Researcher: The target is a bacterial phosphoesterase: MKIGVLSDTHDQWEKIHKAVKIFNDQRVQLVIHCGDWVSPFTLAFYKDLRAPMKGVFGNNDGDRFNHLKYVERLGLNIQFEERTLKIHIAGRKIFVYHGDYGDVTDALVTCGRYDAVFHGHTHQKINKTFGKTLSLNPGTLMPVTDEKIRGASIAVYETKTNTAALHSLS

The starting nanobody is: QVQLQESGGGLVQPGGSLRLSCAASGFTSDYYFMTWVRQAPGEGREWVSSIDIEDGTKYYADSVKGRFTIARDNVKNTLYLLMDSLKSDDTAVYYCARIGDDGRRISWGQGTQVTVSS

This is the structural model for those sequences.
């Protein structure tokens, strides 16, 4: 089973369109957003996504009520969790956390309870295994404005292998 | 077809003010946001502000919050951007856009140049 993973979309609606196309072309069965959606108006750009979507809020998601309102108004298949999301799917235990407290992310990745931890916040791509646990940060959709943040990206996670692939949107 | 035409750009000194206008002609009930976007030379498009057509809810980018005000005249079908405390970083071509409820139908204006320079 393929799961689309994106994070830190920061109102980059043109890149959201591209991400939706890739997730649809990859035939992902679920999409996870790790937080920092930012403005509720950008939710319209997920309308063509075929898979259901679940996500958590990040540190820049101050307008959470309007996110819930616009999901309903636009008829979107998106569910939000306030801070954390646990998923048990296709025999995999997955924990989703925005990552705004790095010590929490480190504990989740090293505690041995999860097959994967999906996170964001740092905008840095991470696709690395610690013990049995995959630490996955899909990066951001922000443009390259800092030589350290090289290009917009998303990820596709495969439950069969507990592995992920990063996809550039630049 | 909705047609959008921006006006009100120009040259202004730092700390100055401008009001941009976007006149919309043509009609559709299937859009939900009107939006200001800007593009500086050599940069990608940057979202500035949006207003919900149905309930008037206003949104601002952090870079302009407290300095810019979006407003709509429902009678004239005109969108405004009131820009105060302008900085050199605000220099850009400003575009008005209409965003449809499907997230795919985006109509753009031709843009108006704003230059903040001493």
């Amino acid at each position: 089973m393929k799961i689309g993973v994106l994070s830190d979309t920061h109102d980059q609606w043109e890149k959201i369109h591209k991400a939706v196309k890739i997730f649809n072309d990859q035939r992902v069965q679920l999409v996870i957003h790790c937080g920092d959606w930012v403005s509720p108006f950008t939710l319209a750009f997920y309308k063509d996504l075929r898979a259901p979507m679940k996500g958590v809020f990040g540190n820049n998601d101050g307008d959470r009520f309007n996110h819930l309102k616009y999901v309903e108004r636009l008829g979107l298949n998106i569910q939000f969790e306030e801070r954390t999301l646990k998923i048990h799917i296709a025999g995999r235990k997955i924990f989703v956390y925005h990552g705004d407290y790095g010590d929490v992310t480190d504990a989740l990745v090293t505690c041995g309870r999860y097959d994967a931890v999906f996170h964001g916040h740092t905008h840095q791509k991470i696709n690395k295994t610690f013990g049995k646990t995959l630490s996955l940060n899909p990066g951001t959709l922000m443009p390259v404005t800092d030589e350290k943040i090289r290009g917009a990206s998303i990820a596709v996670y495969e439950t069969k292998t507990n592995t992920a692939a990063l996809h550039s949107l630049s | 077809q909705v047609q959008l035409q921006e006006s009100g750009g120009g040259l202004v000194q730092p700390g100055g003010s401008l009001r941009l206008s976007c006149a919309a002609s043509g009609f559709t009930s299937d859009y939900y946001f009107m939006t200001w976007v800007r593009q500086a030379p050599g940069e990608g498009r940057e979202w500035v502000s949006s207003i919900d057509i149905e309930d008037g809810t206003k949104y601002y980018a952090d870079s302009v919050k407290g300095r810019f005000t979006i407003a709509r005249d429902n009678v004239k079908n005109t969108l405004y951007l009131l820009m105060d405390s302008l900085k050199s970083d605000d220099t850009a071509v400003y575009y008005c856009a209409r965003i449809g409820d499907d997230g795919r139908r985006i109509s753009w204006g031709q843009g108006t140049q704003v230059t903040v320079s001493s």

What is the site like?

Modeller: It is mostly helical. The target offers hydrophobic surface at Trp13, Pro40, Phe41, Phe45, Tyr70 and Leu74, and charges including Glu14, Asp48, Lys69 and Arg73. All three nanobody CDR loops and some framework residues meet it. Numbering is sequential along each chain. Every structure and outcome here is computed, not measured.

Researcher: The first mutant has glutamate in place of Asp102, which grazes target Ala44 and Lys47, and arginine in place of Gly103, whose backbone hydrogen-bonds to target His17. Is binding stronger?

Modeller: No, predicted binding is about level, so the start remains the working design. Neither new CDR3 residue makes a steady contact. Elsewhere, one salt bridge forms and another breaks, perhaps cancelling out.

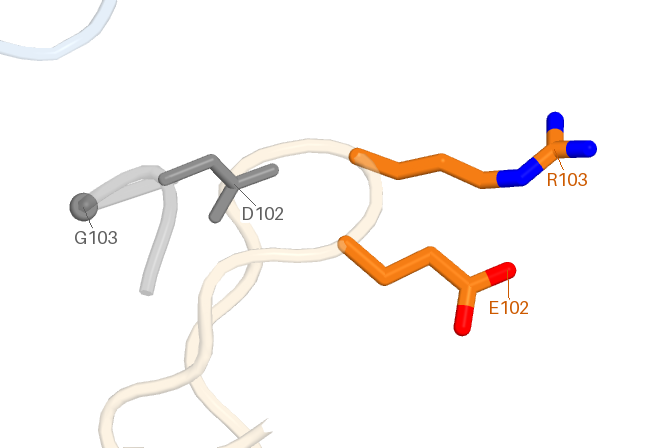
Glu102 and Arg103 (orange) overlay the old residues (gray); target residues, otherwise blue, are too distant to draw. Here and below, any dashes link polar atoms that lie close in one sampled model; the text goes by what most predictions agree on, which may be fewer bonds.

Researcher: In CDR3, Ile99 rests against target Phe41 and Phe45. Does phenylalanine in its place weaken or strengthen binding?

Modeller: It strengthens predicted binding and is kept. The ring retains both contacts and reaches target Trp13, probably filling this aromatic patch more fully.

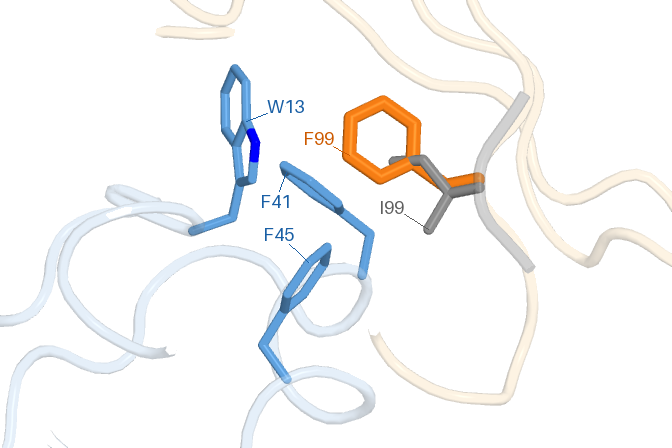
Phenylalanine in place of Ile99, with target Trp13, Phe41 and Phe45.

Researcher: Take only glutamate in place of Asp102, which brushes target Ala44 and Lys47. Better binder, worse or equivalent?

Modeller: Far worse in the prediction, so aspartate stays. No reliable bound arrangement emerges. Those faint contacts don't explain this, or why glutamate is tolerated in the first mutant.

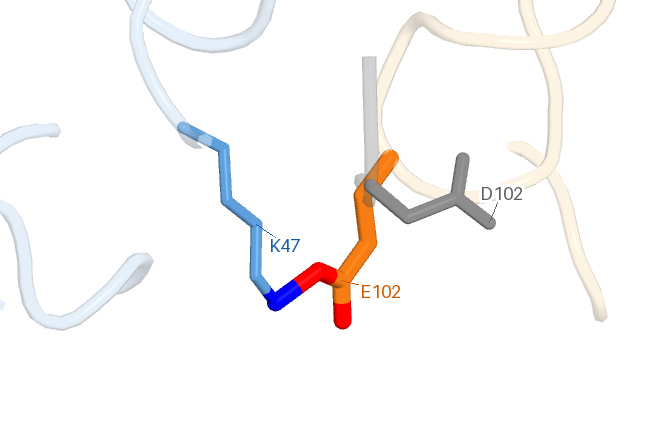
Glutamate in place of Asp102, with target Lys47.

Researcher: In CDR2, Glu54 forms a salt bridge with target Arg73, and Tyr59 touches target Pro40. Do glutamine in place of Glu54 and phenylalanine in place of Tyr59 help or hurt?

Modeller: They help predicted binding, and both are kept. Gln54 hydrogen-bonds to target Arg73, Phe59 contacts target Pro40, Asn66 and Tyr70, and binder Thr57 gains a hydrogen bond to target Lys69. Either change could be responsible.

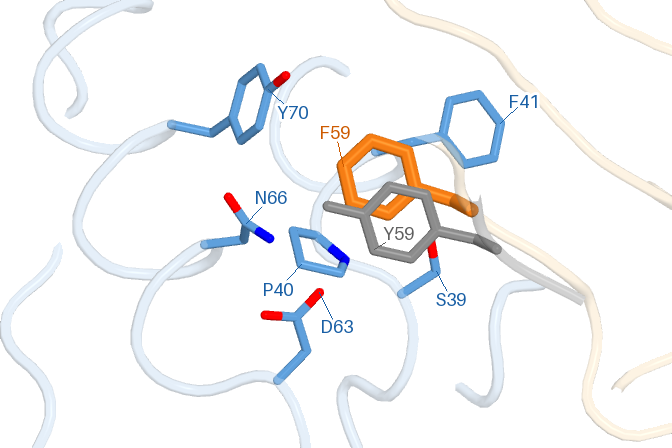
Phenylalanine in place of Tyr59, with target Pro40, Asn66 and Tyr70.

Researcher: Binder Asp52 hydrogen-bonds to target Tyr70 and pairs with target Arg73; binder Asp101 skims target Ala44, Lys47 and Leu74. How does complex formation fare with threonine in place of Asp52 and leucine in place of Asp101?

Modeller: It is predicted to be strongly disfavoured, so neither is kept. Leu101 stays peripheral, Thr52 merely leans on target Tyr70, and both Thr52 and binder Gln54 lack bonds to target Arg73. The lost charge pairing may matter, though neither change is isolated.

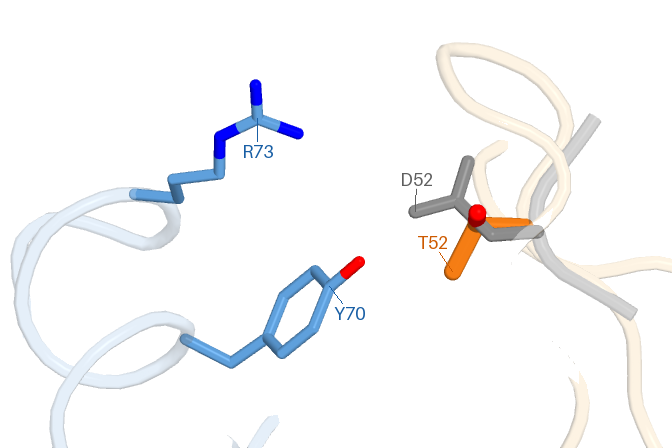
Threonine in place of Asp52, with target Tyr70 and Arg73.

Researcher: Binder Phe59 contacts target Pro40, Asn66 and Tyr70. Does restoring tyrosine in its place give stronger binding?

Modeller: No, modelled binding roughly matches the working design, which keeps phenylalanine. Tyrosine hydrogen-bonds to target Asn66 and Tyr70. Either ring serves, suggesting that Gln54 accounts for much of the earlier gain.

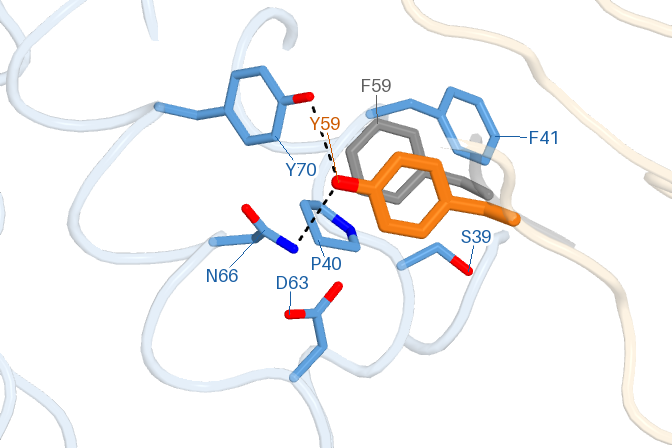
Tyrosine in place of Phe59, with target Pro40, Asn66 and Tyr70.

Researcher: In CDR3, Arg104 forms a salt bridge with target Asp48. Does tyrosine in its place weaken or strengthen binding?

Modeller: Neither; predicted binding is steady, and arginine stays. Tyrosine lies against target His17 and Asp48, so packing may offset the lost bridge.

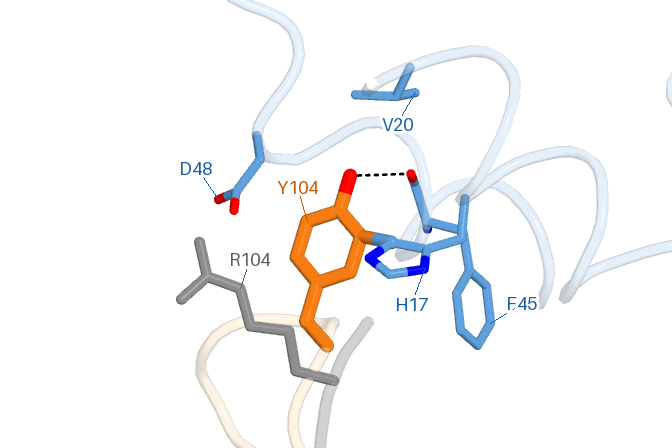
Tyrosine in place of Arg104, with target His17 and Asp48.

Researcher: Evaluate glycine in place of Asp52, the partner of target Tyr70 and Arg73, plus leucine in place of Gly103, which grazes target His17, Ala44 and Phe45.

Modeller: A far worse predicted binder, so both are dropped. Leu103 settles against target His17 and Phe45, but Gly52 hardly reaches target Tyr70, and target Arg73 loses its bonds to binder positions 52 and 54. Losing Asp52 is again a suspect, though leucine may contribute.

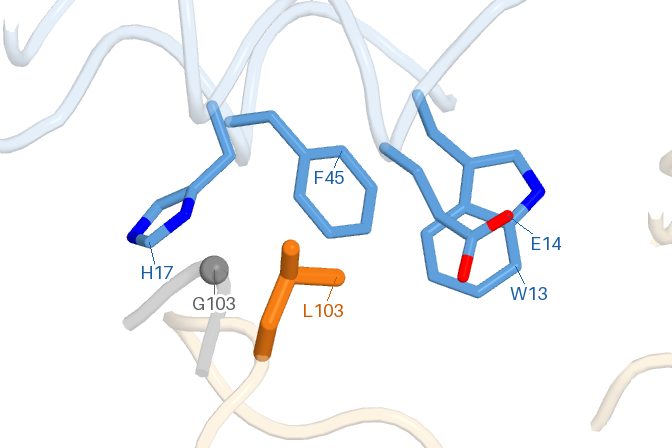
Leucine in place of Gly103, old binder overlaid, with target His17 and Phe45.

Researcher: In CDR2, Ser50 touches target Phe41. Does leucine in its place help or hurt?

Modeller: Neither, by the prediction, so serine stays. Leucine meets the same ring and finds no new partner, so its bulk apparently adds little.

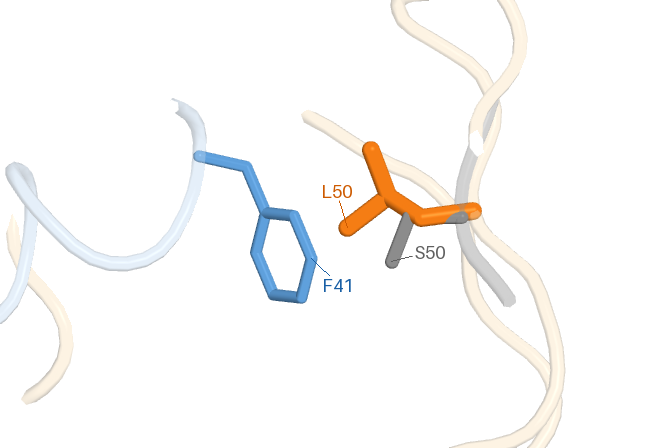
Leucine in place of Ser50, with target Phe41.

Researcher: Predict complex formation with only serine in place of Asp52, which bonds to target Tyr70 and Arg73.

Modeller: It is predicted to be disfavoured, and aspartate stays. Serine preserves the hydrogen bond to target Tyr70 but loses the salt bridge. All three replacements are neutral, which suggests that the negative charge matters.

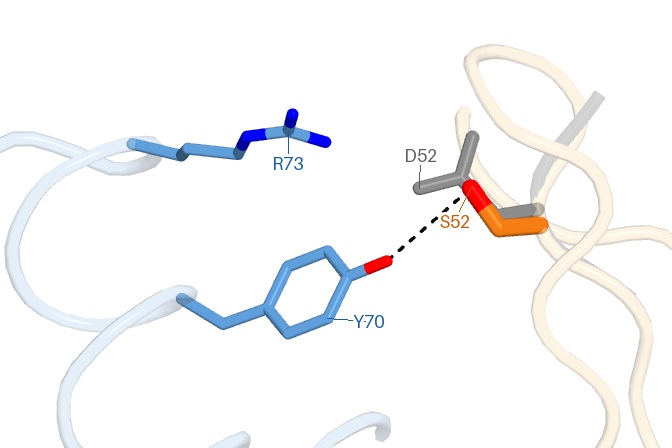
Serine in place of Asp52, with target Tyr70 and Arg73.

Researcher: Binder Thr57 hydrogen-bonds to target Lys69, and binder Phe99 meets target Trp13, Phe41 and Phe45. Do glutamate in place of Thr57 and tyrosine in place of Phe99 bring stronger binding?

Modeller: No, computed binding weakens greatly, and neither is kept. Glu57 hydrogen-bonds to target Asn66 but approaches the negative target Asp63, while Tyr99 loses target Phe41. Charge repulsion, a hydroxyl in a hydrophobic patch, or both could be responsible.

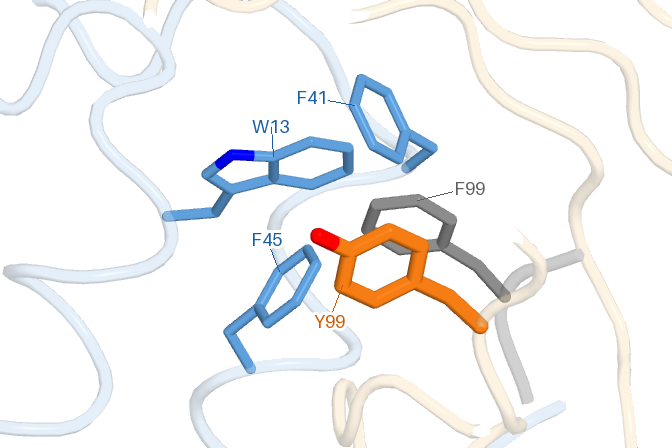
Tyrosine in place of Phe99, with target Trp13, Phe41 and Phe45.

Researcher: In CDR1, Tyr32 rests on target Leu74. Does leucine in its place weaken or strengthen binding?

Modeller: It strengthens modelled binding and joins the working design. Its partner is unchanged, so the contacts don't explain the gain; two leucines may simply fit more snugly.

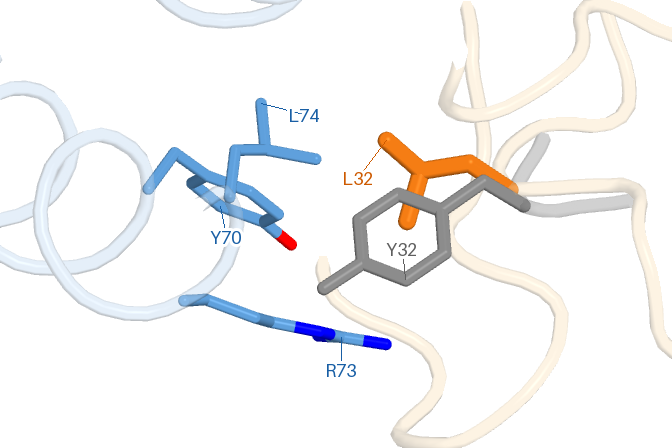
Leucine in place of Tyr32, with target Tyr70, Arg73 and Leu74.

Researcher: On this background, evaluate tyrosine in place of Phe59, which still touches target Pro40, Asn66 and Tyr70.

Modeller: An equivalent predicted binder, so phenylalanine stays. Tyrosine keeps those contacts and adds hydrogen bonds to the latter two, which may only repay the cost of taking its hydroxyl out of water.

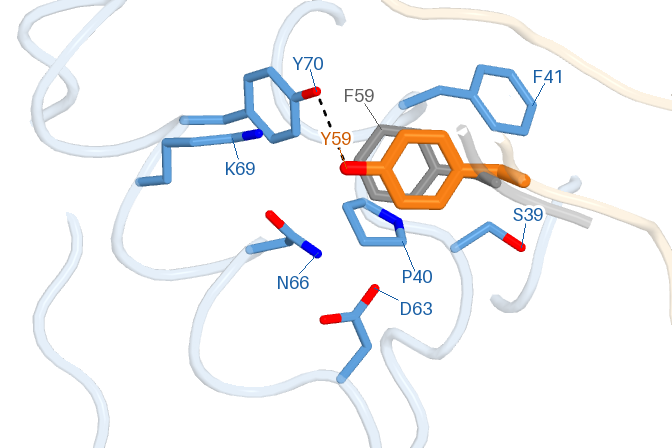
Tyrosine in place of Phe59, with target Pro40, Asn66, Lys69 and Tyr70.

Researcher: Does tryptophan in place of Phe59, against those same three partners, help or hurt?

Modeller: It hurts predicted binding and is dropped. Tryptophan contacts target Pro40, Phe41 and Tyr70 and hydrogen-bonds to target Asp63, but leaves target Asn66. Binder Thr57 also loses target Lys69, so the larger ring may disturb the local fit.

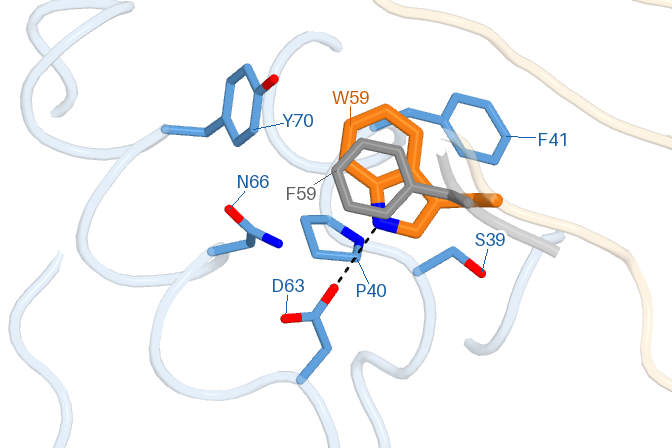
Tryptophan in place of Phe59, with target Pro40, Phe41, Asp63 and Tyr70.

Researcher: Predict complex formation with valine in place of Leu32, which touches target Leu74, and leucine in place of Ile106, a CDR3 residue against target Phe45.

Modeller: It is predicted to be disfavoured, so neither is kept. Val32 only grazes target Arg73, and Leu106 shifts to target Trp13. Each loses its former hydrophobic partner, and either loss could matter.

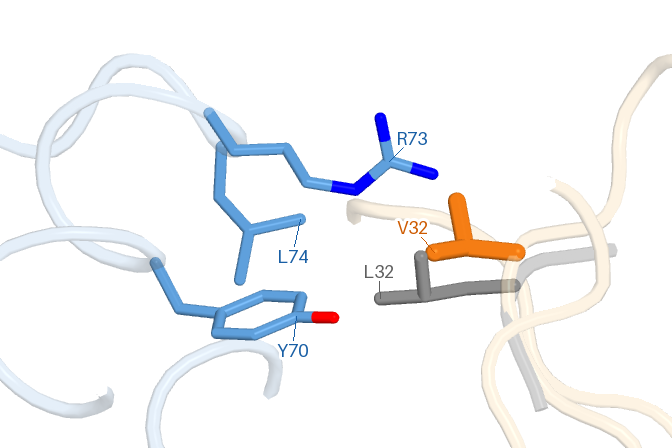
Valine in place of Leu32, with target Tyr70, Arg73 and Leu74.

Researcher: Binder Ser50 now only brushes target Phe41. Does arginine in its place give stronger binding?

Modeller: No, predicted binding is much weaker, so serine stays. Arginine presses against target Phe41 while binder Phe99 loses that contact, suggesting that the long, charged chain crowds the aromatic patch.

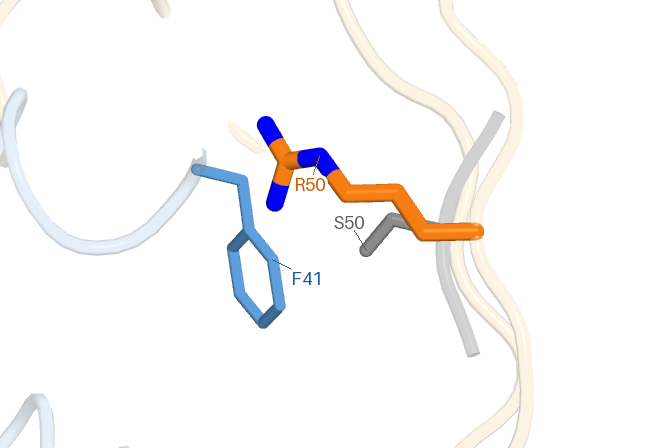
Arginine in place of Ser50, with target Phe41.

Researcher: Which design is best overall?

Modeller: The one carrying Leu32, Gln54, Phe59 and Phe99, with a confidently modelled interface and far better predicted binding than the start: QVQLQESGGGLVQPGGSLRLSCAASGFTSDYLFMTWVRQAPGEGREWVSSIDIQDGTKFYADSVKGRFTIARDNVKNTLYLLMDSLKSDDTAVYYCARFGDDGRRISWGQGTQVTVSS

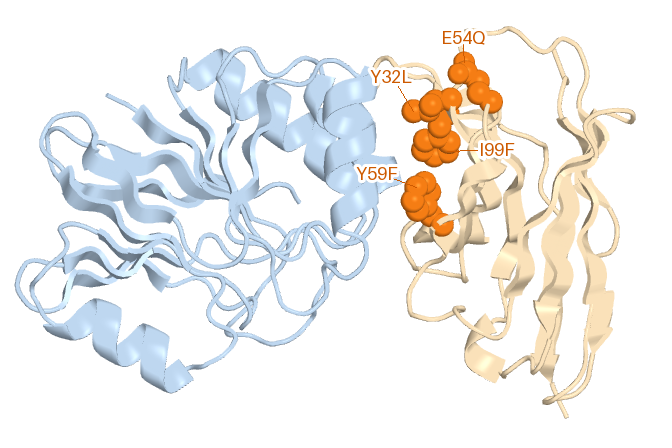
The final complex, with the target pale blue, the binder pale orange and changed side chains as orange spheres.

Researcher: What does this target want from a binder?

Modeller: The predictions favour well-fitted hydrophobic side chains: phenylalanine at binder position 99 against target Trp13, Phe41 and Phe45, leucine at 32 against target Leu74, and phenylalanine or tyrosine at 59. Binder Phe33, Val37, Trp47, Ile106 and Trp108 complete the packing. Beside it, target Lys69 and Arg73 are met by the binder's acidic Asp52 and Asp55 and neutral, polar Gln54 and Thr57.

In the binder, the predictions argue against removing the charge at 52, and against arginine at 50, tryptophan at 59 or glutamate alone at 102. Glu57 with Tyr99, and Val32 with Leu106, are disfavoured as pairs.